Side-chain replacements in an antibody Fv against a Microviridae nonstructural protein

The target is a nonstructural protein from Microviridae sp., or possibly one domain of it: MGVHAPSSSIKGHNMTNQMYSIYDEIIQTYNLPFTAINDADAMRMFYNASLNEDTTLHKSPTDFTLYYVAEYNSDTGSYNNITPPKQIIKLTSLNQQNQINE

The starting Fv, numbered sequentially along each chain: VH: EVQLQQSGADLVKPGASVKLSCTASGFTLTRYNTHWVKQRPEQGLEWIGRIISYDGKTKYDPKFQGKATITTDTSSNTAYLQLSSLTSEDTAVYYCASSPAVLGIPFLYWGQGTSVTVSS VL: DIQMTQSPASLSASVGETVTITCRASGNVGNNLAWYQQKQGKSPQLLVYSASNLADGVPSRFSGSGSGTQYSLKINSLQPEDFGSYYCQHYYSSPYTFGGGTKLEIK

Backbone model:
Amino acid sequence: MGVHAPSSSIKGHNMTNQMYSIYDEIIQTYNLPFTAINDADAMRMFYNASLNEDTTLHKSPTDFTLYYVAEYNSDTGSYNNITPPKQIIKLTSLNQQNQINE
Amino acid sequence: EVQLQQSGADLVKPGASVKLSCTASGFTLTRYNTHWVKQRPEQGLEWIGRIISYDGKTKYDPKFQGKATITTDTSSNTAYLQLSSLTSEDTAVYYCASSPAVLGIPFLYWGQGTSVTVSS
Amino acid sequence: DIQMTQSPASLSASVGETVTITCRASGNVGNNLAWYQQKQGKSPQLLVYSASNLADGVPSRFSGSGSGTQYSLKINSLQPEDFGSYYCQHYYSSPYTFGGGTKLEIK
Repeated sequence: MGVHAPSSSIKGHNMTNQMYSIYDEIIQTYNLPFTAINDADAMRMFYNASLNEDTTLHKSPTDFTLYYVAEYNSDTGSYNNITPPKQIIKLTSLNQQNQINE
Repeated sequence: EVQLQQSGADLVKPGASVKLSCTASGFTLTRYNTHWVKQRPEQGLEWIGRIISYDGKTKYDPKFQGKATITTDTSSNTAYLQLSSLTSEDTAVYYCASSPAVLGIPFLYWGQGTSVTVSS
Repeated sequence: DIQMTQSPASLSASVGETVTITCRASGNVGNNLAWYQQKQGKSPQLLVYSASNLADGVPSRFSGSGSGTQYSLKINSLQPEDFGSYYCQHYYSSPYTFGGGTKLEIK
């Protein structure tokens, strides 16, 4: 399988999904993973979840950090773990960036 | 295996109350917010309300204020929906659903539904 | 409270066709939008969250898009198992209202 296929010859879905998890610093546990297109998309999801008063991100923002944990290849069905997980951003840092612009 | 098991079907009279249950296995309700959803025959989905895992606070759609009461019992890993002053408009299937409390991804796990029939 | 307006309410299509279902929110939901599939007699199942992210196990012929107040679910190359009802829902803030639903039937 090549690393690139032209659009006219692409068979099935051809995107690799990046997988992220929110780490709880207090209980030292990764939460259920979710997919995003890239780091920026994952950060947007992380921030938007923190705006919802029903989430623990909203109530305890100091406790949470976003990590990149795996890739999922939709063409092969395989996962490639990122070892160790790559820290993307702490929620408090992300909130500070966005509050200046809100 | 992760699942939400709901109580069996109920046939009840107008004016009565019913209490539906939703028991989680494979995960604990303390890390999820529990939601309840109504679906009348051949109709769409209506969000009833939810209970927050970490503080037990509830919120309801205004249409269900005074009609629905959501509670949990963490010792039995069970959530409840009580419906009061039943009328024929309450005849429906009722679903429980769980959303991870941290990320807030909606309704990742769904129960199988409980049919409530209100007949005069 | 944010209301969701979903269209069309019903849709007839053939296997192999591509269809699009739309959902309009009465206020900006910040991509806190989900799509569910409900097959006859079954519980709803999550298809898409965060407007465009496929839930685990969902075929790639499904795609979600949109931002702000306008969102769409597209199903490419319909398969027999895709017929059923579809609902959008926002989860920006309580109450987490659903769209009215779209019943997708075999033509």

All structures and binding effects here are model predictions, so experiments might show something different.

The first step is VH R50Y + VH Y54N + VL Y49H, and this variant's predicted bond with the target is weaker than in the template, the best design so far. In CDR-H2, VH Arg50 forms a salt bridge with target Asp54, and VH Tyr54 rests against target Thr56 and Lys59. VL Tyr49, in the framework, hydrogen-bonds to the backbone of target Thr35 and leans on Met45. The variant has no reliable pose. Losing the charge pair is a plausible cause, though it is not tested alone.

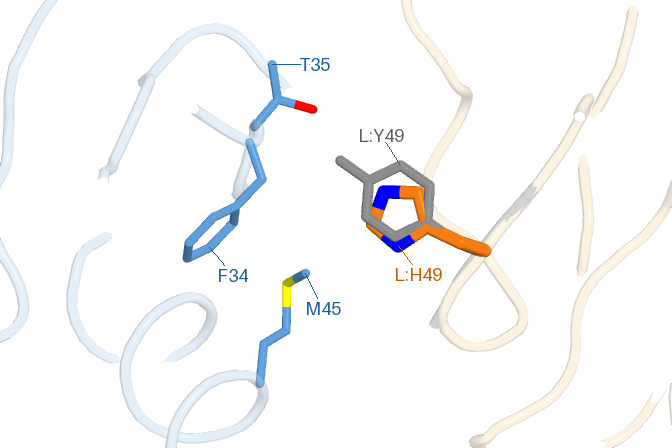
VL Y49H near target Phe34, Thr35 and Met45, with the old side chain gray, the new one orange and target residues blue. Only one of the repeated predictions is pictured each time, with dashes for its possible hydrogen bonds; the text counts only contacts that most of the models share.

Upon VH Y54F + VH L108K, the complex is predicted to form about as readily, so the template stays. VH Phe54 lacks tyrosine's steady contacts, VH Lys108 in CDR-H3 gives up a faint touch on target Leu32, and VL Asn53 loses its hydrogen bond to the target's Thr35 backbone. The contacts do not explain why these losses cost so little.

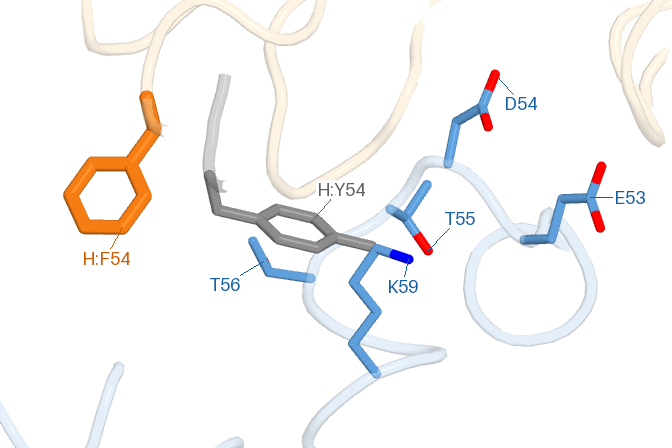
VH Y54F near target Asp54, Thr56 and Lys59.

VL N53Y + VL Y96S is expected to lower affinity and is dropped. VL Asn53 in CDR-L2 binds the target's Thr35 backbone and lies against Met45, while VL Tyr96 in CDR-L3 hydrogen-bonds to target Asn52 and Asp54. No dependable pose remains, perhaps because tyrosine is too bulky for the first site or serine too short for the second.

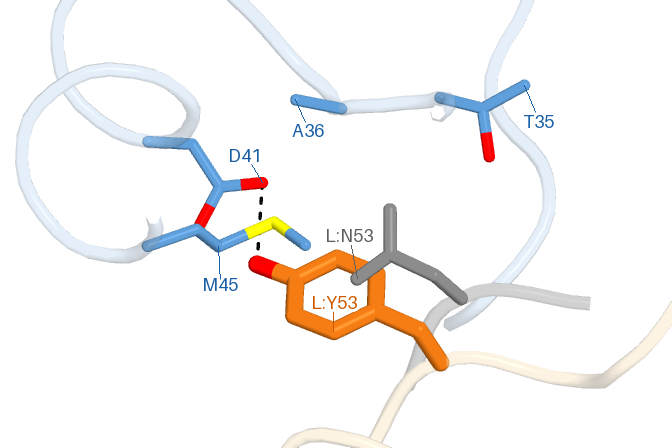
VL N53Y near target Thr35, Asp41 and Met45.

Versus the template, VL Y49S is predicted to bind about equally well and is not kept. Serine makes neither of tyrosine's contacts with target Thr35 and Met45, which suggests that they are dispensable.

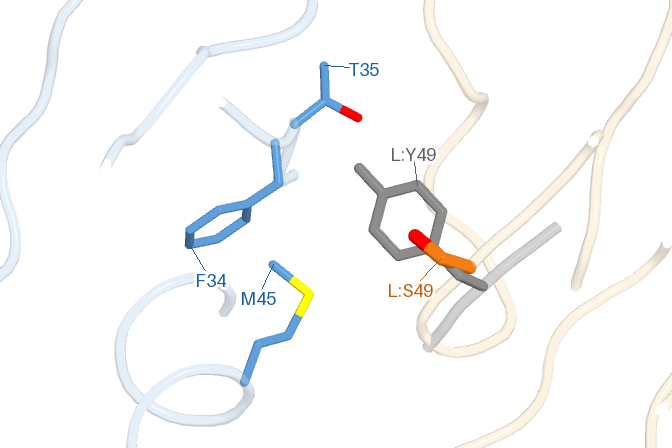
VL Y49S near target Phe34, Thr35 and Met45.

In the VH I105Q variant, the modelled bond is weaker, and the template stands. VH Ile105 in CDR-H3 only grazes target Phe34, yet glutamine leaves the pose uncertain. A polar amide may suit this aromatic neighbor poorly, or may unsettle the antibody loop.

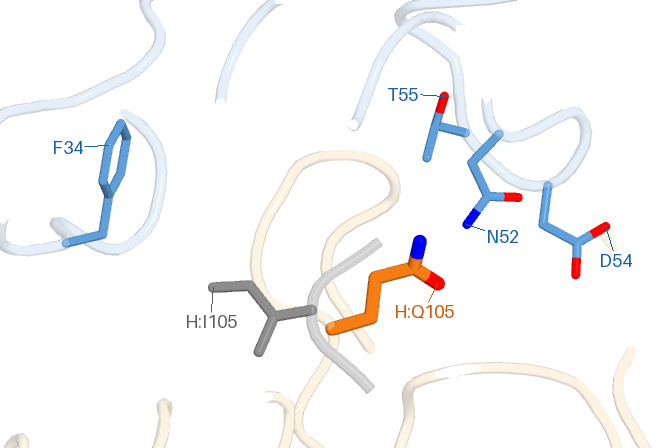
VH I105Q near target Phe34, Asn52, Asp54 and Thr55.

Upon VH Y32V + VH R50K + VL G30N, the complex is predicted to form less readily, and the set is discarded. In the template, VH Tyr32 in CDR-H1 brushes target Leu32, and the backbone of VL Gly30 in CDR-L1 hydrogen-bonds to target Asn48. The variant finds no convincing pose. Lysine keeps the charge facing target Asp54 but lacks arginine's broad hydrogen-bonding head, which may contribute.

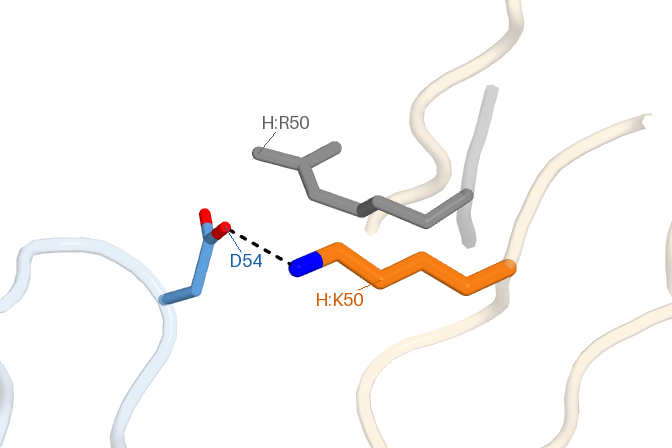
VH R50K near target Asp54.

VH P100D is expected to raise affinity and enters the template. This CDR-H3 position trades a light touch on target Leu32 for one on Asn31, and the pose shifts. So small a contact hardly explains the gain; removing proline's ring may let the loop settle differently.

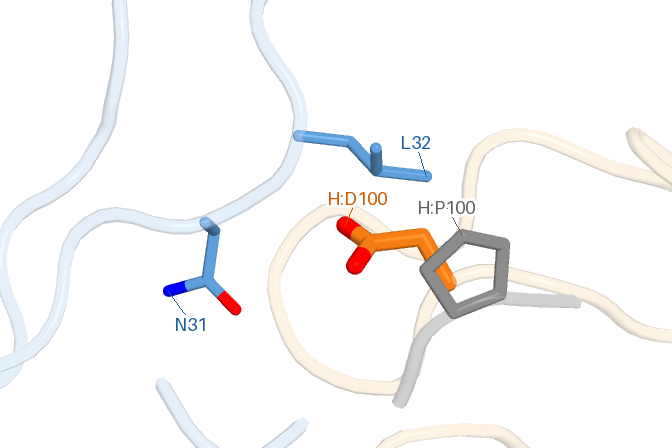
VH P100D near target Asn31 and Leu32.

Versus the template, VH L108F is predicted to bind about as well and is left out. Neither side chain holds a steady contact, so the ring apparently has nothing to grip.

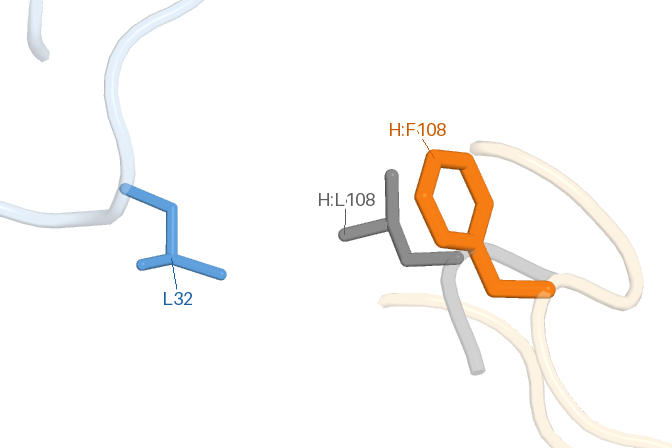
VH L108F near target Leu32.

In the VL N32G + VL Y92L variant, the computed bond is stronger, and both replacements are adopted. In CDR-L3, VL Tyr92 only skims target Asn52, whereas leucine nestles against Leu51 and Asn52 and forms a backbone-to-backbone hydrogen bond with Glu53. That closer fit probably outweighs two losses: the faint touch of VL Asn32 in CDR-L1 on target Asn48, and the packing of VL Tyr49 on target Met45.

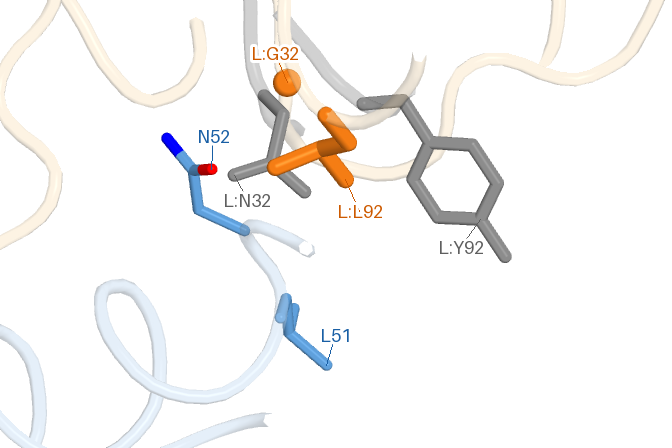
VL Y92L and VL N32G near target Leu51 and Asn52.

Upon VH G104P + VL L92I + VL S93D, the complex is predicted to form far less readily, so the template is unchanged. No pose is trustworthy, and each replacement is suspect. Proline restricts CDR-H3 where the VH Gly104 backbone hydrogen-bonds to target Asn52. Isoleucine branches closer to the backbone than VL Leu92, and aspartate puts a negative charge where VL Ser93 meets the acidic target Glu53.

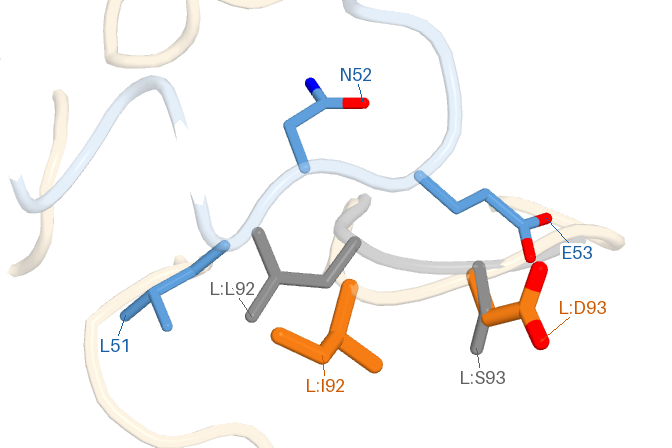
VL L92I and VL S93D near target Leu51, Asn52 and Glu53.

VH I52L + VH L103M + VL G30F is expected to raise affinity, and all three are carried forward. In CDR-H3, VH Leu103 contacts only target Phe34, but the longer, flexible methionine also reaches Ile22, Met45 and Ala49, a likely source of the gain. VH Leu52 in CDR-H2 keeps isoleucine's contact with target Asp54, and VL Phe30 newly grazes target Asn48. Elsewhere, VH Asp100 and VL Asn53 gain hydrogen bonds to target Asn31 and Thr35, respectively.

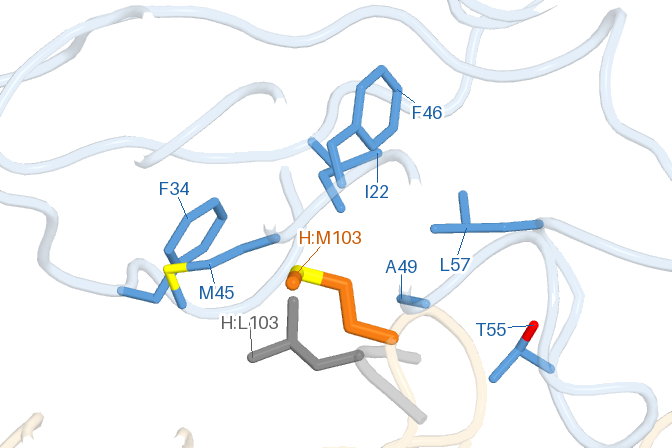
VH L103M near target Ile22, Phe34, Met45 and Ala49.

Versus the template, VH I105L + VL S94A is predicted to bind better and takes its place. As before, VH position 105 lightly touches target Phe34, and VL position 94 in CDR-L3 lightly touches target Asp54. VL Tyr96 gains a hydrogen bond to target Asn52, so the benefit may be indirect. Unlike glutamine, leucine keeps position 105 nonpolar.

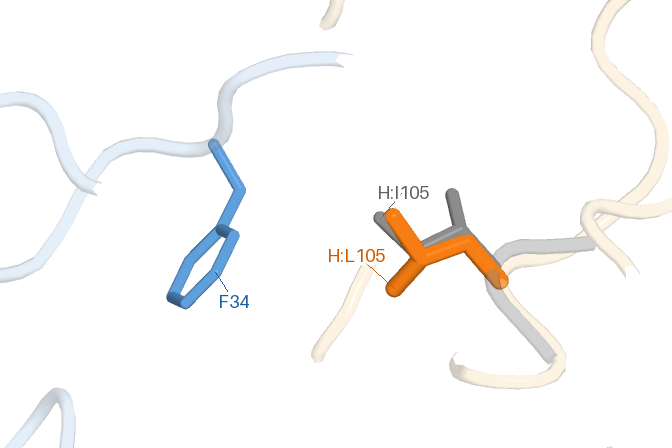
VH I105L near target Phe34.

In the VL Y49R variant, the predicted bond is about as strong, and the template stays. Arginine gives up the hydrogen bond to the target's Thr35 backbone and finds no steady partner, while VH Tyr54 slips off target Thr56. As with serine, VL position 49 appears tolerant.

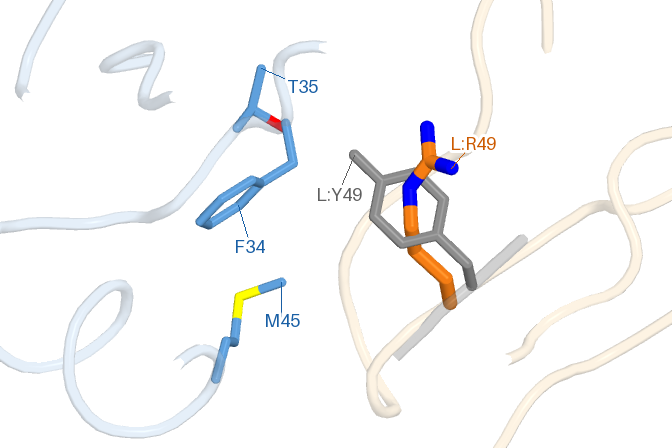
VL Y49R near target Phe34, Thr35 and Met45.

Upon VH P106G + VL G32N + VL Y49R, the complex is predicted to form more readily, giving a new template. The restored VL Asn32 hydrogen-bonds to the backbone of target Asn48, which glycine did not reach. VL Arg49 just brushes target Phe34, and VH position 106 in CDR-H3 has no steady contact before or after. VL Phe30 and Leu92 gain packing on target Leu51, although VH Met103 leaves target Met45. Since VL Y49R alone is neutral, the gain probably depends on the asparagine, a more flexible CDR-H3, or both.

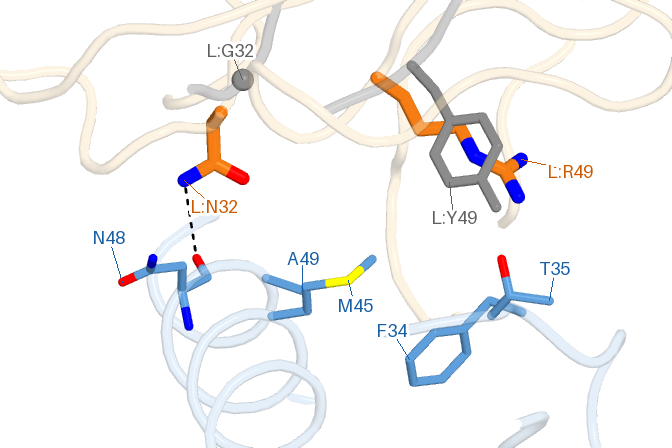
VL Y49R and VL G32N near target Phe34, Met45 and Asn48.

VH K59Y + VH G104Y + VL N53D is expected to lower affinity sharply and is rejected. Tyrosine removes the salt bridge from VH Lys59 in CDR-H2 to target Glu53. VH Tyr104 adds bulk for only glancing contact with target Asn52 and Thr55. VL Asp53 still hydrogen-bonds to target Thr35 but leaves Met45. VH Asp100 and Val102 also lose target Asn31 and Ile22, respectively, hinting that CDR-H3 is displaced.

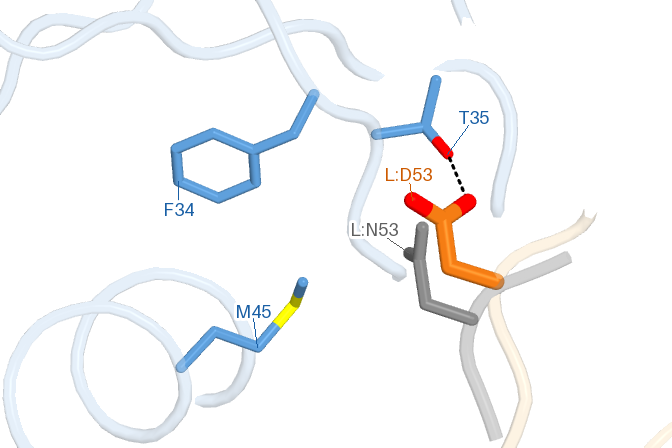
VL N53D near target Phe34, Thr35 and Met45.

Versus the template, VH M103L + VL F30Y is predicted to bind worse and is not adopted. VL Tyr30 keeps phenylalanine's backbone hydrogen bond to target Asn48 and its packing on Leu51. VH Leu103 holds target Ile22 and Phe34 but misses Ala49, and VH Asp100 and Val102 lose the same contacts as in the previous step. The shorter leucine is the likelier cause.

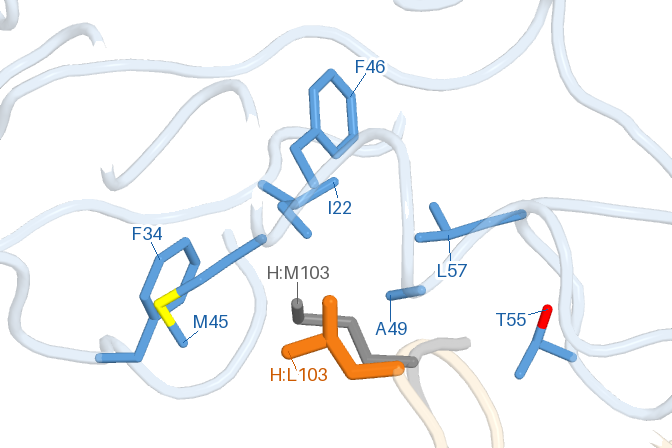
VH M103L near target Ile22, Phe34 and Ala49.

In the VH L52S + VH D100P + VL N32F variant, the modelled bond is much weaker, and the template is retained. VH Ser52 leaves target Asp54, and VH Pro100 cannot make aspartate's hydrogen bond to target Asn31. VL Phe32 swaps its hydrogen bond for packing on target Asn48 and Ala49, while VL Phe30 loses its hold on target Asn48 and Leu51. New salt bridges, from VH Asp55 to target Lys59 and from VH Lys59 to target Asp54, apparently do not compensate.

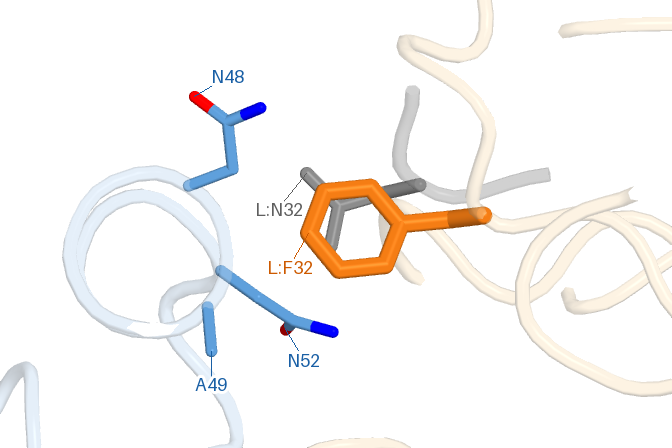
VL N32F near target Asn48, Ala49 and Asn52.

The best design carries VH I52L + P100D + L103M + I105L + P106G and VL G30F + Y49R + Y92L + S94A, and is predicted to bind far better than the start: VH: EVQLQQSGADLVKPGASVKLSCTASGFTLTRYNTHWVKQRPEQGLEWIGRILSYDGKTKYDPKFQGKATITTDTSSNTAYLQLSSLTSEDTAVYYCASSDAVMGLGFLYWGQGTSVTVSS VL: DIQMTQSPASLSASVGETVTITCRASGNVFNNLAWYQQKQGKSPQLLVRSASNLADGVPSRFSGSGSGTQYSLKINSLQPEDFGSYYCQHYLSAPYTFGGGTKLEIK

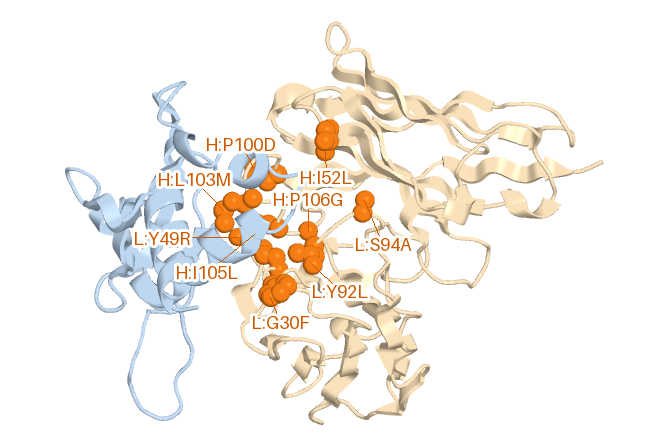
The final complex, with the target pale blue, the Fv pale orange and side chains that differ from the start as orange spheres.

Against this target, the predictions favor nonpolar side chains at two patches. VH Val102 covers target Ile22, Leu57 and Phe64, beside a long, flexible VH Met103 on Ile22, Phe34 and Ala49. VL Phe30 and Leu92 share the target's helical Leu51. For the acidic target loop, they favor positive partners, VH Lys59 for Glu53 and VH Arg50 for Asp54, with VL Tyr96 hydrogen-bonding to Asn52 and Asp54. Small polar side chains complete the fit: VH Asp100 for target Asn31, and VL Asn32 and Asn53 for the target backbone at Asn48 and Thr35.

VL position 49 and VH position 108 appear tolerant. The predictions disfavor proline at VH 100 and glutamine at VH 105. Less certainly, because these replacements come only in combinations, they argue against removing either positive charge, replacing VH Gly104, or placing an acid beside target Glu53.